# Side-chain recognition between a nanobody and a DnaK suppressor protein

The target is the DnaK suppressor protein of an unclassified Treponema.

Target sequence: MTQEFIKEMEALLHEQKKTILESLASQSDEMRDLVKSVESGDEADVAADAIDRTLLTSLGSQDANRLKLIQNTFERISQGKYGYCVACGKEIPEERLRALPYALMCINCASAEERRNR

Starting nanobody, numbered sequentially along its chain: QVQLVESGGGLVQAGGSLRLSCAASGSLSNILVMGWYRQAPGKQRELVAAIQSTGTITYADSVKGRFTISRDNAKNTVYLQMNSLKPGDTAVYYCNLEKLRNGVPLAYWGQGTQVTVSS

Co-folded model of the target and the binder:
Amino acid sequence: MTQEFIKEMEALLHEQKKTILESLASQSDEMRDLVKSVESGDEADVAADAIDRTLLTSLGSQDANRLKLIQNTFERISQGKYGYCVACGKEIPEERLRALPYALMCINCASAEERRNR
Amino acid sequence: QVQLVESGGGLVQAGGSLRLSCAASGSLSNILVMGWYRQAPGKQRELVAAIQSTGTITYADSVKGRFTISRDNAKNTVYLQMNSLKPGDTAVYYCNLEKLRNGVPLAYWGQGTQVTVSS
């Protein structure tokens, strides 16, 4: 997995995070103020994690869950673990990562996880 | 749980078109992505097209410009319009949906629909 690909995925993740935050900021003045305090920080650092608790309790469950996945993915990028399945450790195909930049599992492990949760 | 039902497959001459549909039902909260994979005999299942819940669309390079994915949110149905079909597009096409359940990402599959492109 190349550094160029990782940089491309990082840019997509920043874009998706920004879209979620802009949507929330448009809902109310309170959410706008929360988003402003978040946007002053770098999305790839520890400060981006610190914003999660206040903002995530204010989010609907879908947006909260997606934002958590994006933040966890930034942490994995910083640790050099991006693109490896958390369940089996194998490299996730780049086409899958383009389709879902914050994917934590390869499609086989996500499928196996579904079978376990029946 | 989630049920996925594909339709629209069949036999078509090279250069022809087909439209696949996939209707999702069941517990449909927290969807991350819906899309299509395909598997030709003797090959690994590969991504064809995906649409994230945000509307972001991704295509495999081999189908760009020929295939179009779309979604009807009211019906929880995704479509794959396949134009300019080639014999190399012959495969079983599977609908795919990934969602979160209790914070865990799960992937669901349909039974698949056969697409055969004759030369």
């Amino acid at each position: 997995m190349t550094q160029e690909f990782i940089k491309e995925m990082e840019a997509l993740l920043h874009e998706q995070k920004k879209t979620i935050l802009e949507s929330l900021a448009s809902q109310s003045d309170e959410m706008r103020d929360l988003v402003k305090s978040v946007e002053s920080g770098d999305e790839a650092d520890v400060a981006a994690d610190a914003i999660d608790r206040t903002l995530l309790t204010s989010l609907g469950s879908q947006d909260a869950n997606r934002l958590k996945l994006i933040q966890n993915t930034f942490e994995r990028i910083s640790q050099g673990k991006y693109g490896y399945c958390v369940a089996c450790g194998k490299e996730i195909p780049e086409e899958r990562l383009r389709a879902l930049p914050y994917a934590l599992m390869c499609i086989n492990c996500a499928s196996a996880e579904e079978r376990r949760n029946r | 749980q989630v049920q996925l039902v594909e339709s629209g497959g069949g036999l078509v001459q090279a250069g022809g078109s087909l439209r696949l549909s996939c209707a999702a039902s069941g517990s449909l909260s927290n969807i991350l992505v819906m899309g299509w994979y395909r598997q030709a005999p003797g090959k690994q299942r590969e991504l064809v097209a995906a649409i994230q819940s945000t509307g972001t669309i991704t295509y495999a390079d081999s189908v760009k410009g020929r295939f179009t994915i779309s979604r009807d949110n009211a019906k929880n149905t995704v479509y794959l319009q396949m134009n300019s079909l080639k014999p190399g597009d012959t495969a079983v096409y599977y609908c795919n949906l990934e969602k979160l359940r209790n914070g865990v990402p799960l992937a669901y599959w349909g039974q698949g629909t056969q697409v055969t492109v004759s030369s």

All structures and binding effects described here are computed estimates that only experiments could confirm.

## CDR3 and CDR1 along the target's helices

After the swap L100Y, the binder is predicted to bind far more loosely than the starting design. Its Leu100, in CDR3, rests against the target's Asn65 and Leu69, and tyrosine meets the same residues. The contacts do not explain the loss, though the larger, rigid ring may fit poorly against this helix. The swap is dropped.

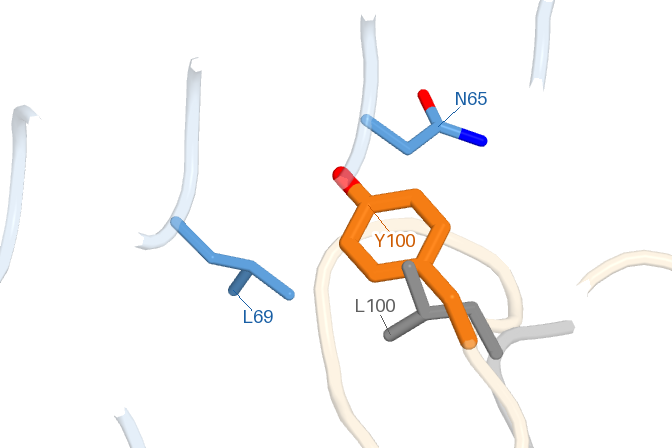
L100Y beside target Asn65 and Leu69, with the old side chain in gray, the new one in orange and the target's residues in blue. Only one of the repeated predictions is pictured each time, with dashes for its possible hydrogen bonds; some don't hold up in repeat predictions, and the text doesn't count them.

The computed effect of L32M and L106R together is detrimental, so the starting design stays. In CDR1, methionine keeps Leu32's packing against target Leu100 and Tyr102 but loses Leu69. In CDR3, arginine gives up Leu106's packing against target Glu113 and Glu114 and only grazes Ala110, forming no salt bridge despite its opposite charge. Binder Val104 also leaves Glu113. Either swap could be responsible.

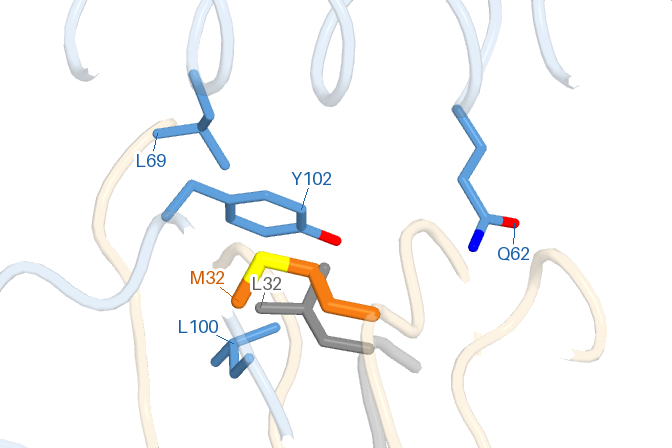
L32M with target Gln62, Leu69, Leu100 and Tyr102.

Variant N30D, modelled against the target, shows a gain in affinity. Asn30 in CDR1 only brushes target Ser61, Gln62 and Asn65, whereas aspartate settles against Gln62, and binder Leu32 gains contact with target Arg66. A negative charge of nearly the same shape may suit the neighborhood of that arginine. This becomes the best design so far.

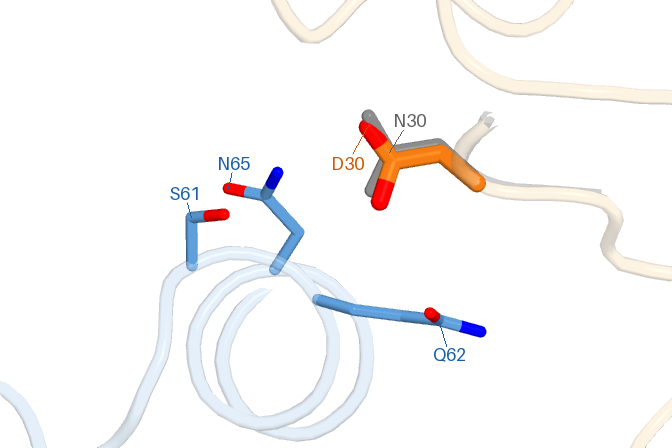
N30D with target Ser61, Gln62 and Asn65.

Our model suggests that L106Y hinders recognition of the target. Tyrosine preserves the binder's contacts with target Glu113 and Glu114 and adds packing and a hydrogen bond to Asn117. Nothing in these contacts accounts for the decline, a reminder that an added hydrogen bond need not be a net gain. Leucine stays.

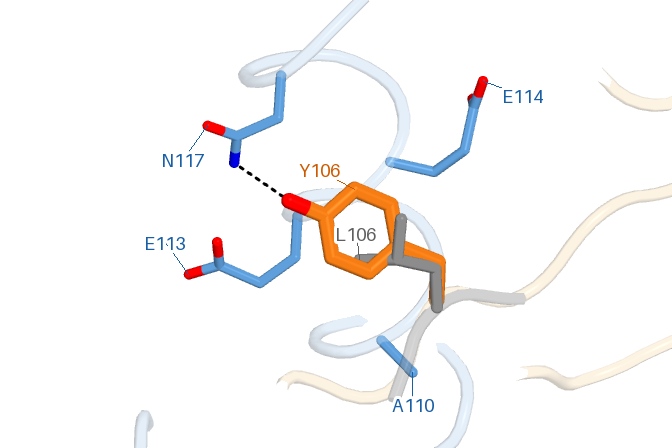
L106Y with target Ala110, Glu113, Glu114 and Asn117.

## CDR2 and the neighboring CDR1

After T54I, the binder is expected to bind more tightly. Thr54 in CDR2 scarcely reaches target Arg66, while isoleucine lies against Gln16 and Ile20, probably burying more nonpolar surface. Hydrogen bonds also form nearby, from binder Asp30 to target Asn65, and from binder Ser53 and the Ile31 backbone to target Arg66, although Leu32 loses its contact with that arginine. T54I joins N30D in the best design so far.

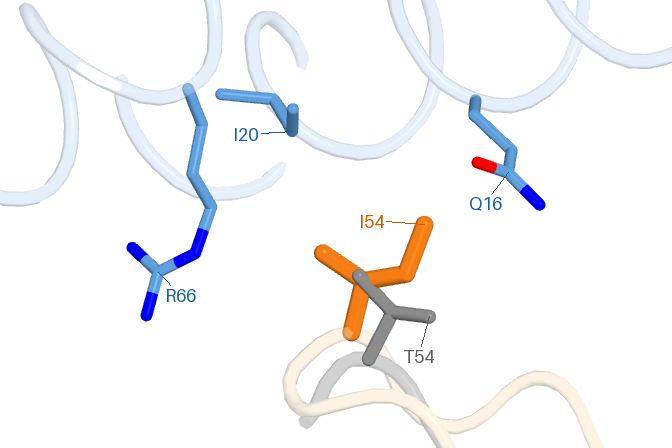
T54I with target Gln16, Ile20 and Arg66.

The predicted effect of D30L with T58M is neutral. Binder Leu30 lies against target Ser61 and Gln62 but cannot make aspartate's hydrogen bond to Asn65. In CDR2, Met58 loses threonine's hydrogen bond to the backbone of target Arg98, keeps the packing with Arg98 and Ala99, and reaches Glu95. Broader packing may offset the lost bonds, or the swaps may cancel each other. Neither is kept.

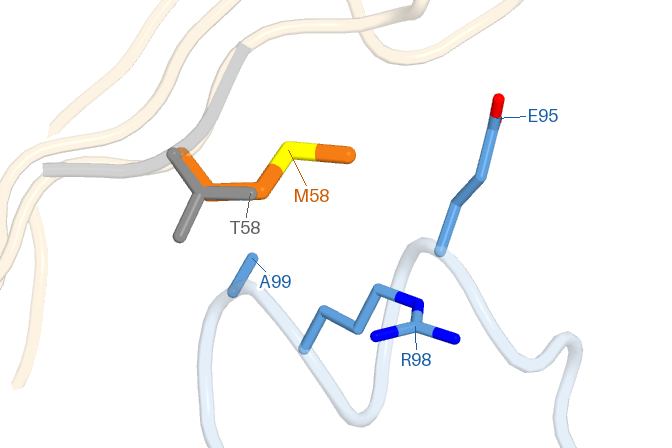
T58M with target Glu95, Arg98 and Ala99.

## Charged and nonpolar surfaces facing CDR3 and CDR1

Variant E98G shows essentially no change in computed affinity. Glycine removes the salt bridge from Glu98 in CDR3 to target Arg96, along with its packing against Ile107. Binder Arg101 moves from the backbone of target Asn117 to a salt bridge with Glu114, which may compensate, while binder Asp30 and Val104 lose their packing. The design retains Glu98.

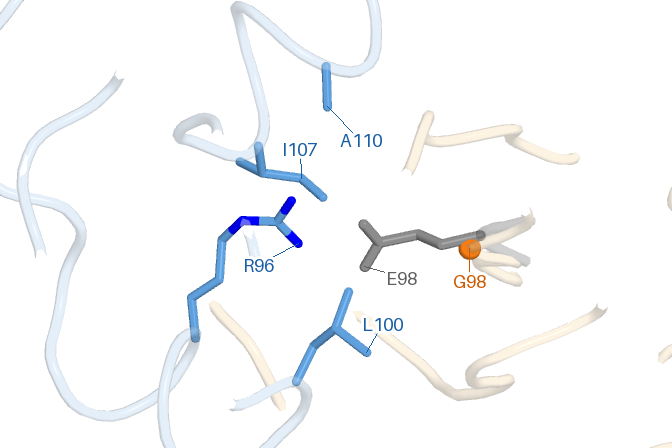
E98G with target Arg96, Leu100, Ile107 and Ala110.

Our model suggests that V104R does not appreciably affect recognition. Val104 in CDR3 leans on target Glu113, and arginine keeps that contact while adding a salt bridge. Charged groups give up favorable interactions with water when they pair, which may be why little is gained. The swap is not carried forward.

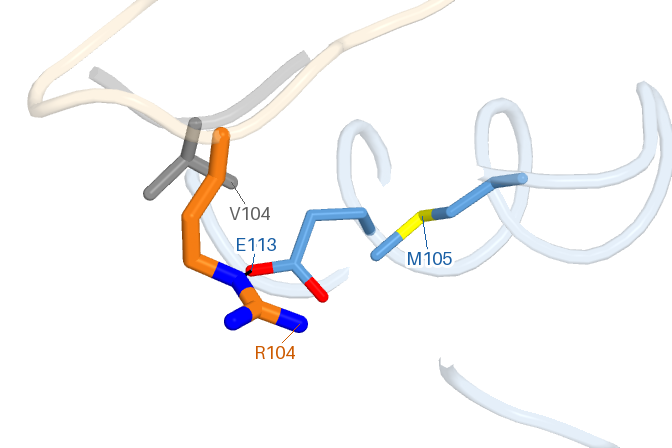
V104R with target Met105 and Glu113.

After L32F, the binder is predicted to bind more loosely, and Leu32 stays. Like methionine earlier, phenylalanine holds target Leu100 and Tyr102 but loses Leu69. Binder Gln52 also shifts its hydrogen bond from target Gln16 to Tyr102. Leucine's compact, branched shape seems to suit this nonpolar patch better than a flat ring does.

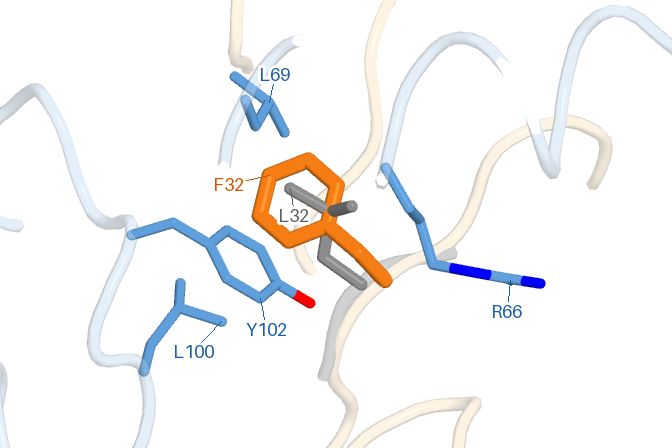
L32F with target Arg66, Leu69, Leu100 and Tyr102.

The modelled effect of L100N and P105E, both in CDR3, is favorable. Binder Pro105 simply rests on target Met105. Glutamate instead forms a salt bridge with Arg96, lies against Ala103 and hydrogen-bonds to the backbone of Leu104 and Met105, in a target loop. Binder Asn100 largely withdraws from target Asn65 and Leu69, which the leucine had touched.

Elsewhere, binder Asp30 gains a salt bridge to target Arg66 but leaves Gln62, binder Leu32 trades Leu69 for Arg66, and binder Val104 meets Met105. The glutamate's network is a plausible source of the gain, but no design separates the two swaps. Both enter the best design so far.

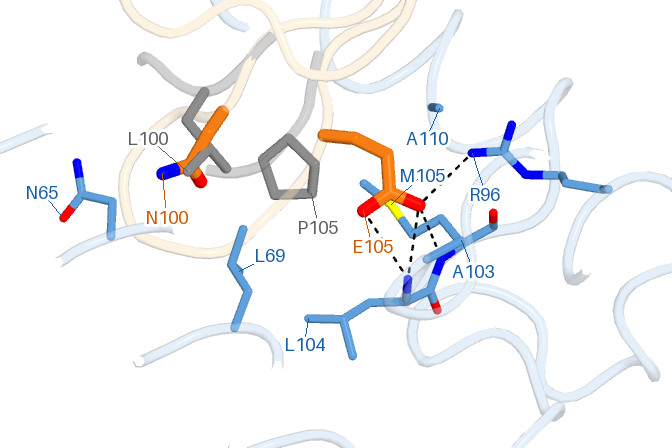
P105E and L100N with target Asn65, Leu69, Arg96, Ala103, Leu104, Met105 and Ala110.

## The ends of CDR3 and the shorter loops

Variant A107N shows a large loss in predicted affinity. The backbone of Ala107 in CDR3 hydrogen-bonds to the backbone of target Ala110. Asparagine still touches Ala110, but that bond disappears, as does the packing of binder Val104 and Glu105 against the target loop. A larger side chain probably keeps the two main chains from approaching closely. Alanine is retained.

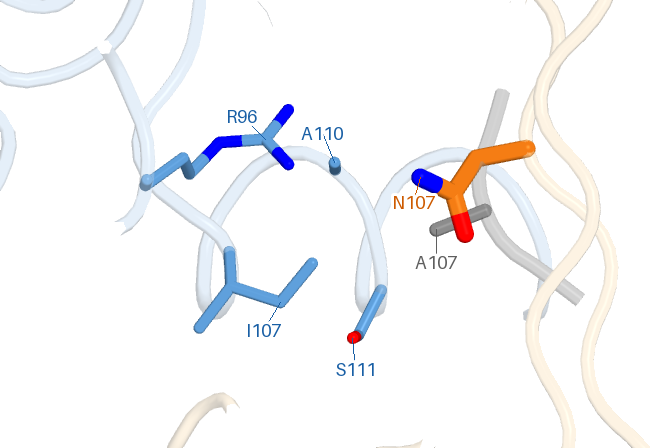
A107N with target Arg96, Ile107, Ala110 and Ser111.

Our model suggests that I54Y with T56S leaves recognition about the same. In CDR2, tyrosine keeps isoleucine's contact with target Ile20, exchanges Gln16 for Arg66 and hydrogen-bonds to Asp63. Binder residue 56 only skims target Gln16, whether threonine or serine. Covering Ile20 may be the useful feature shared by isoleucine and tyrosine. The best design so far is unchanged.

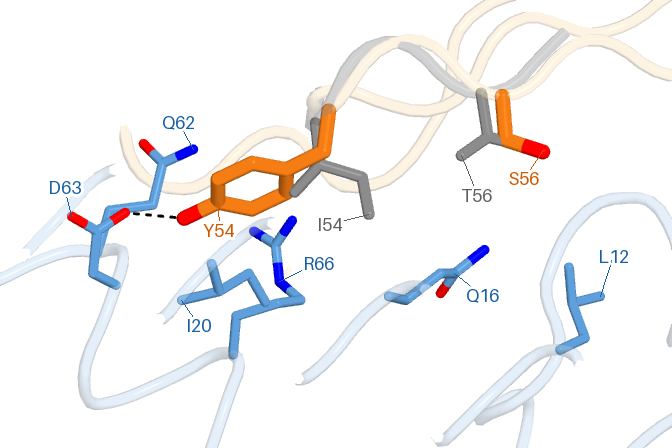
I54Y and T56S with target Leu12, Gln16, Ile20, Gln62, Asp63 and Arg66.

After V33I and N96V, the binder is expected to bind much as before. Isoleucine in CDR1 adds target Ala99 to valine's contact with Leu100, while binder Gln52 shifts its packing from Ala99 to Leu100 and hydrogen-bonds to Tyr102. Residue 96 in CDR3 hardly reaches target Ile107 in either form. The packing seems mostly redistributed, and neither swap is kept.

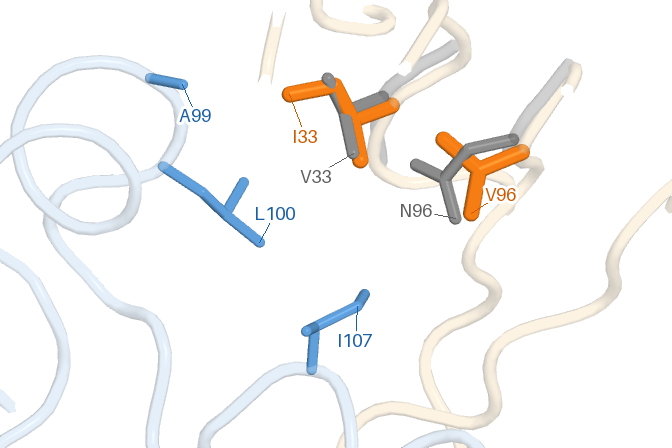
V33I and N96V with target Ala99, Leu100 and Ile107.

The computed effect of Y108P is strongly detrimental. Proline at this CDR3 position touches target Glu114, as tyrosine does, yet in CDR1 the polar bonds from Asp30 and Ile31 to target Asn65 and Arg66 are lost. Proline restricts the backbone and lacks an amide hydrogen, so it may reshape the loop and alter how the whole binder sits. Tyr108 stays.

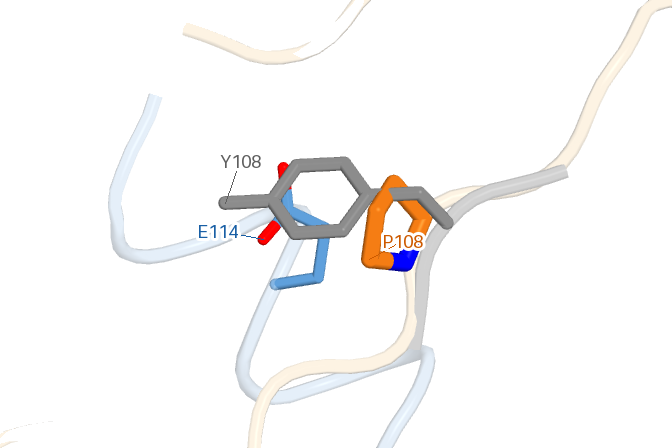
Y108P with target Glu114.

## Along CDR3 and at the edge of CDR1

Variant G103Y shows no clear change in modelled affinity. Gly103 in CDR3 makes only glancing contact with target Leu69 and Leu104. Tyrosine lies across Asn65, Lys68 and Leu69 and hydrogen-bonds to Asn65. The contacts leave it unclear why this brings no benefit, and glycine remains.

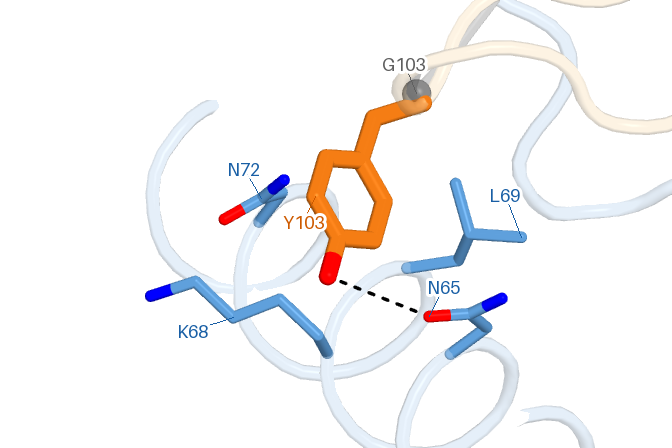
G103Y with target Asn65, Lys68, Leu69 and Asn72.

Our model suggests that V104W makes little difference to recognition. Tryptophan keeps valine's contact with target Met105 and extends to Val86. Binder Glu105 gains some packing, while binder Leu32 loses target Tyr102. Taken with the earlier arginine, this points to a tolerant position where extra bulk earns little. Valine is kept.

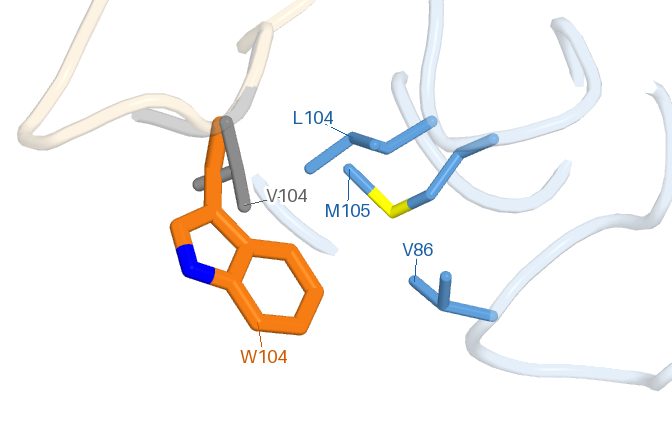
V104W with target Val86, Leu104 and Met105.

After S29A and A107K, the binder is predicted to bind more loosely. Residue 29 in CDR1 has no lasting target contact before or after. Binder Lys107 reaches target Ile107, hydrogen-bonds to the Cys109 backbone and forms a salt bridge with Glu114, but it loses alanine's backbone bond to Ala110 and brings positive charge close to Arg96. CDR1 also loses its polar bonds to target Asn65 and Arg66. The parallel with A107N makes lysine the likelier cause, although it is not tested alone. Both swaps are dropped.

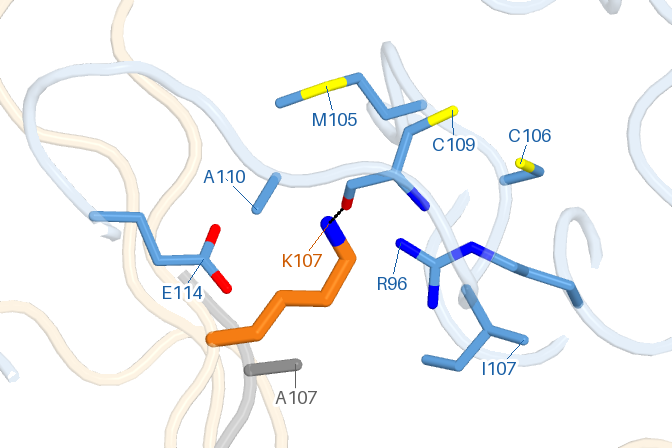
A107K with target Arg96, Met105, Cys106, Ile107, Cys109, Ala110 and Glu114.

## The whole interface

The best design overall carries N30D, T54I, L100N and P105E. It is predicted to bind far better than the starting nanobody, and its interface is modelled with confidence.

Final sequence: QVQLVESGGGLVQAGGSLRLSCAASGSLSDILVMGWYRQAPGKQRELVAAIQSIGTITYADSVKGRFTISRDNAKNTVYLQMNSLKPGDTAVYYCNLEKNRNGVELAYWGQGTQVTVSS

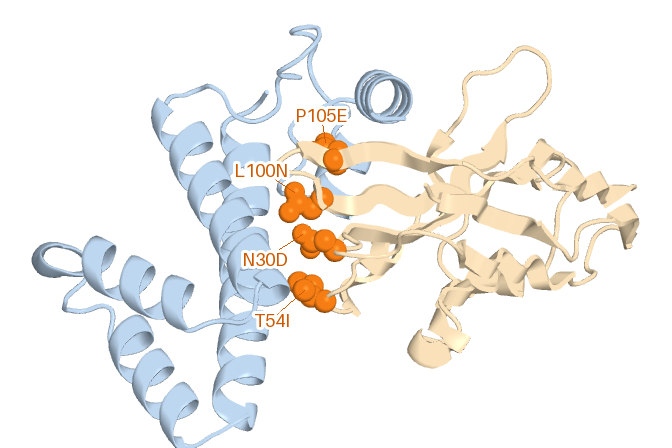
The final complex, with the target in pale blue, the binder in pale orange and the side chains that differ from the start as orange spheres.

The predictions favor a binder that places acidic side chains by two target arginines: Asp30 at Arg66, and Glu105 at Arg96, where it also bonds to the nearby loop backbone. Glu105 is supported only in combination with Asn100. They also favor nonpolar side chains of fitting shape, with binder Ile54 over target Ile20, binder Leu32 against target Leu100 and Tyr102, and binder Leu106 along target Glu113 and Glu114. At binder position 107, a small alanine preserves the backbone hydrogen bond to target Ala110.

On the binder, the predictions argue against tyrosine at 100 or 106, phenylalanine at 32, larger side chains at 107 and proline in place of Tyr108. Positions 98, 103 and 104 tolerate the swaps tried without benefiting from them. The favored binder keeps its backbone bond to the target's Ala110 and its polar links to Asn65 and Arg66, and does not trade them for extra contacts elsewhere.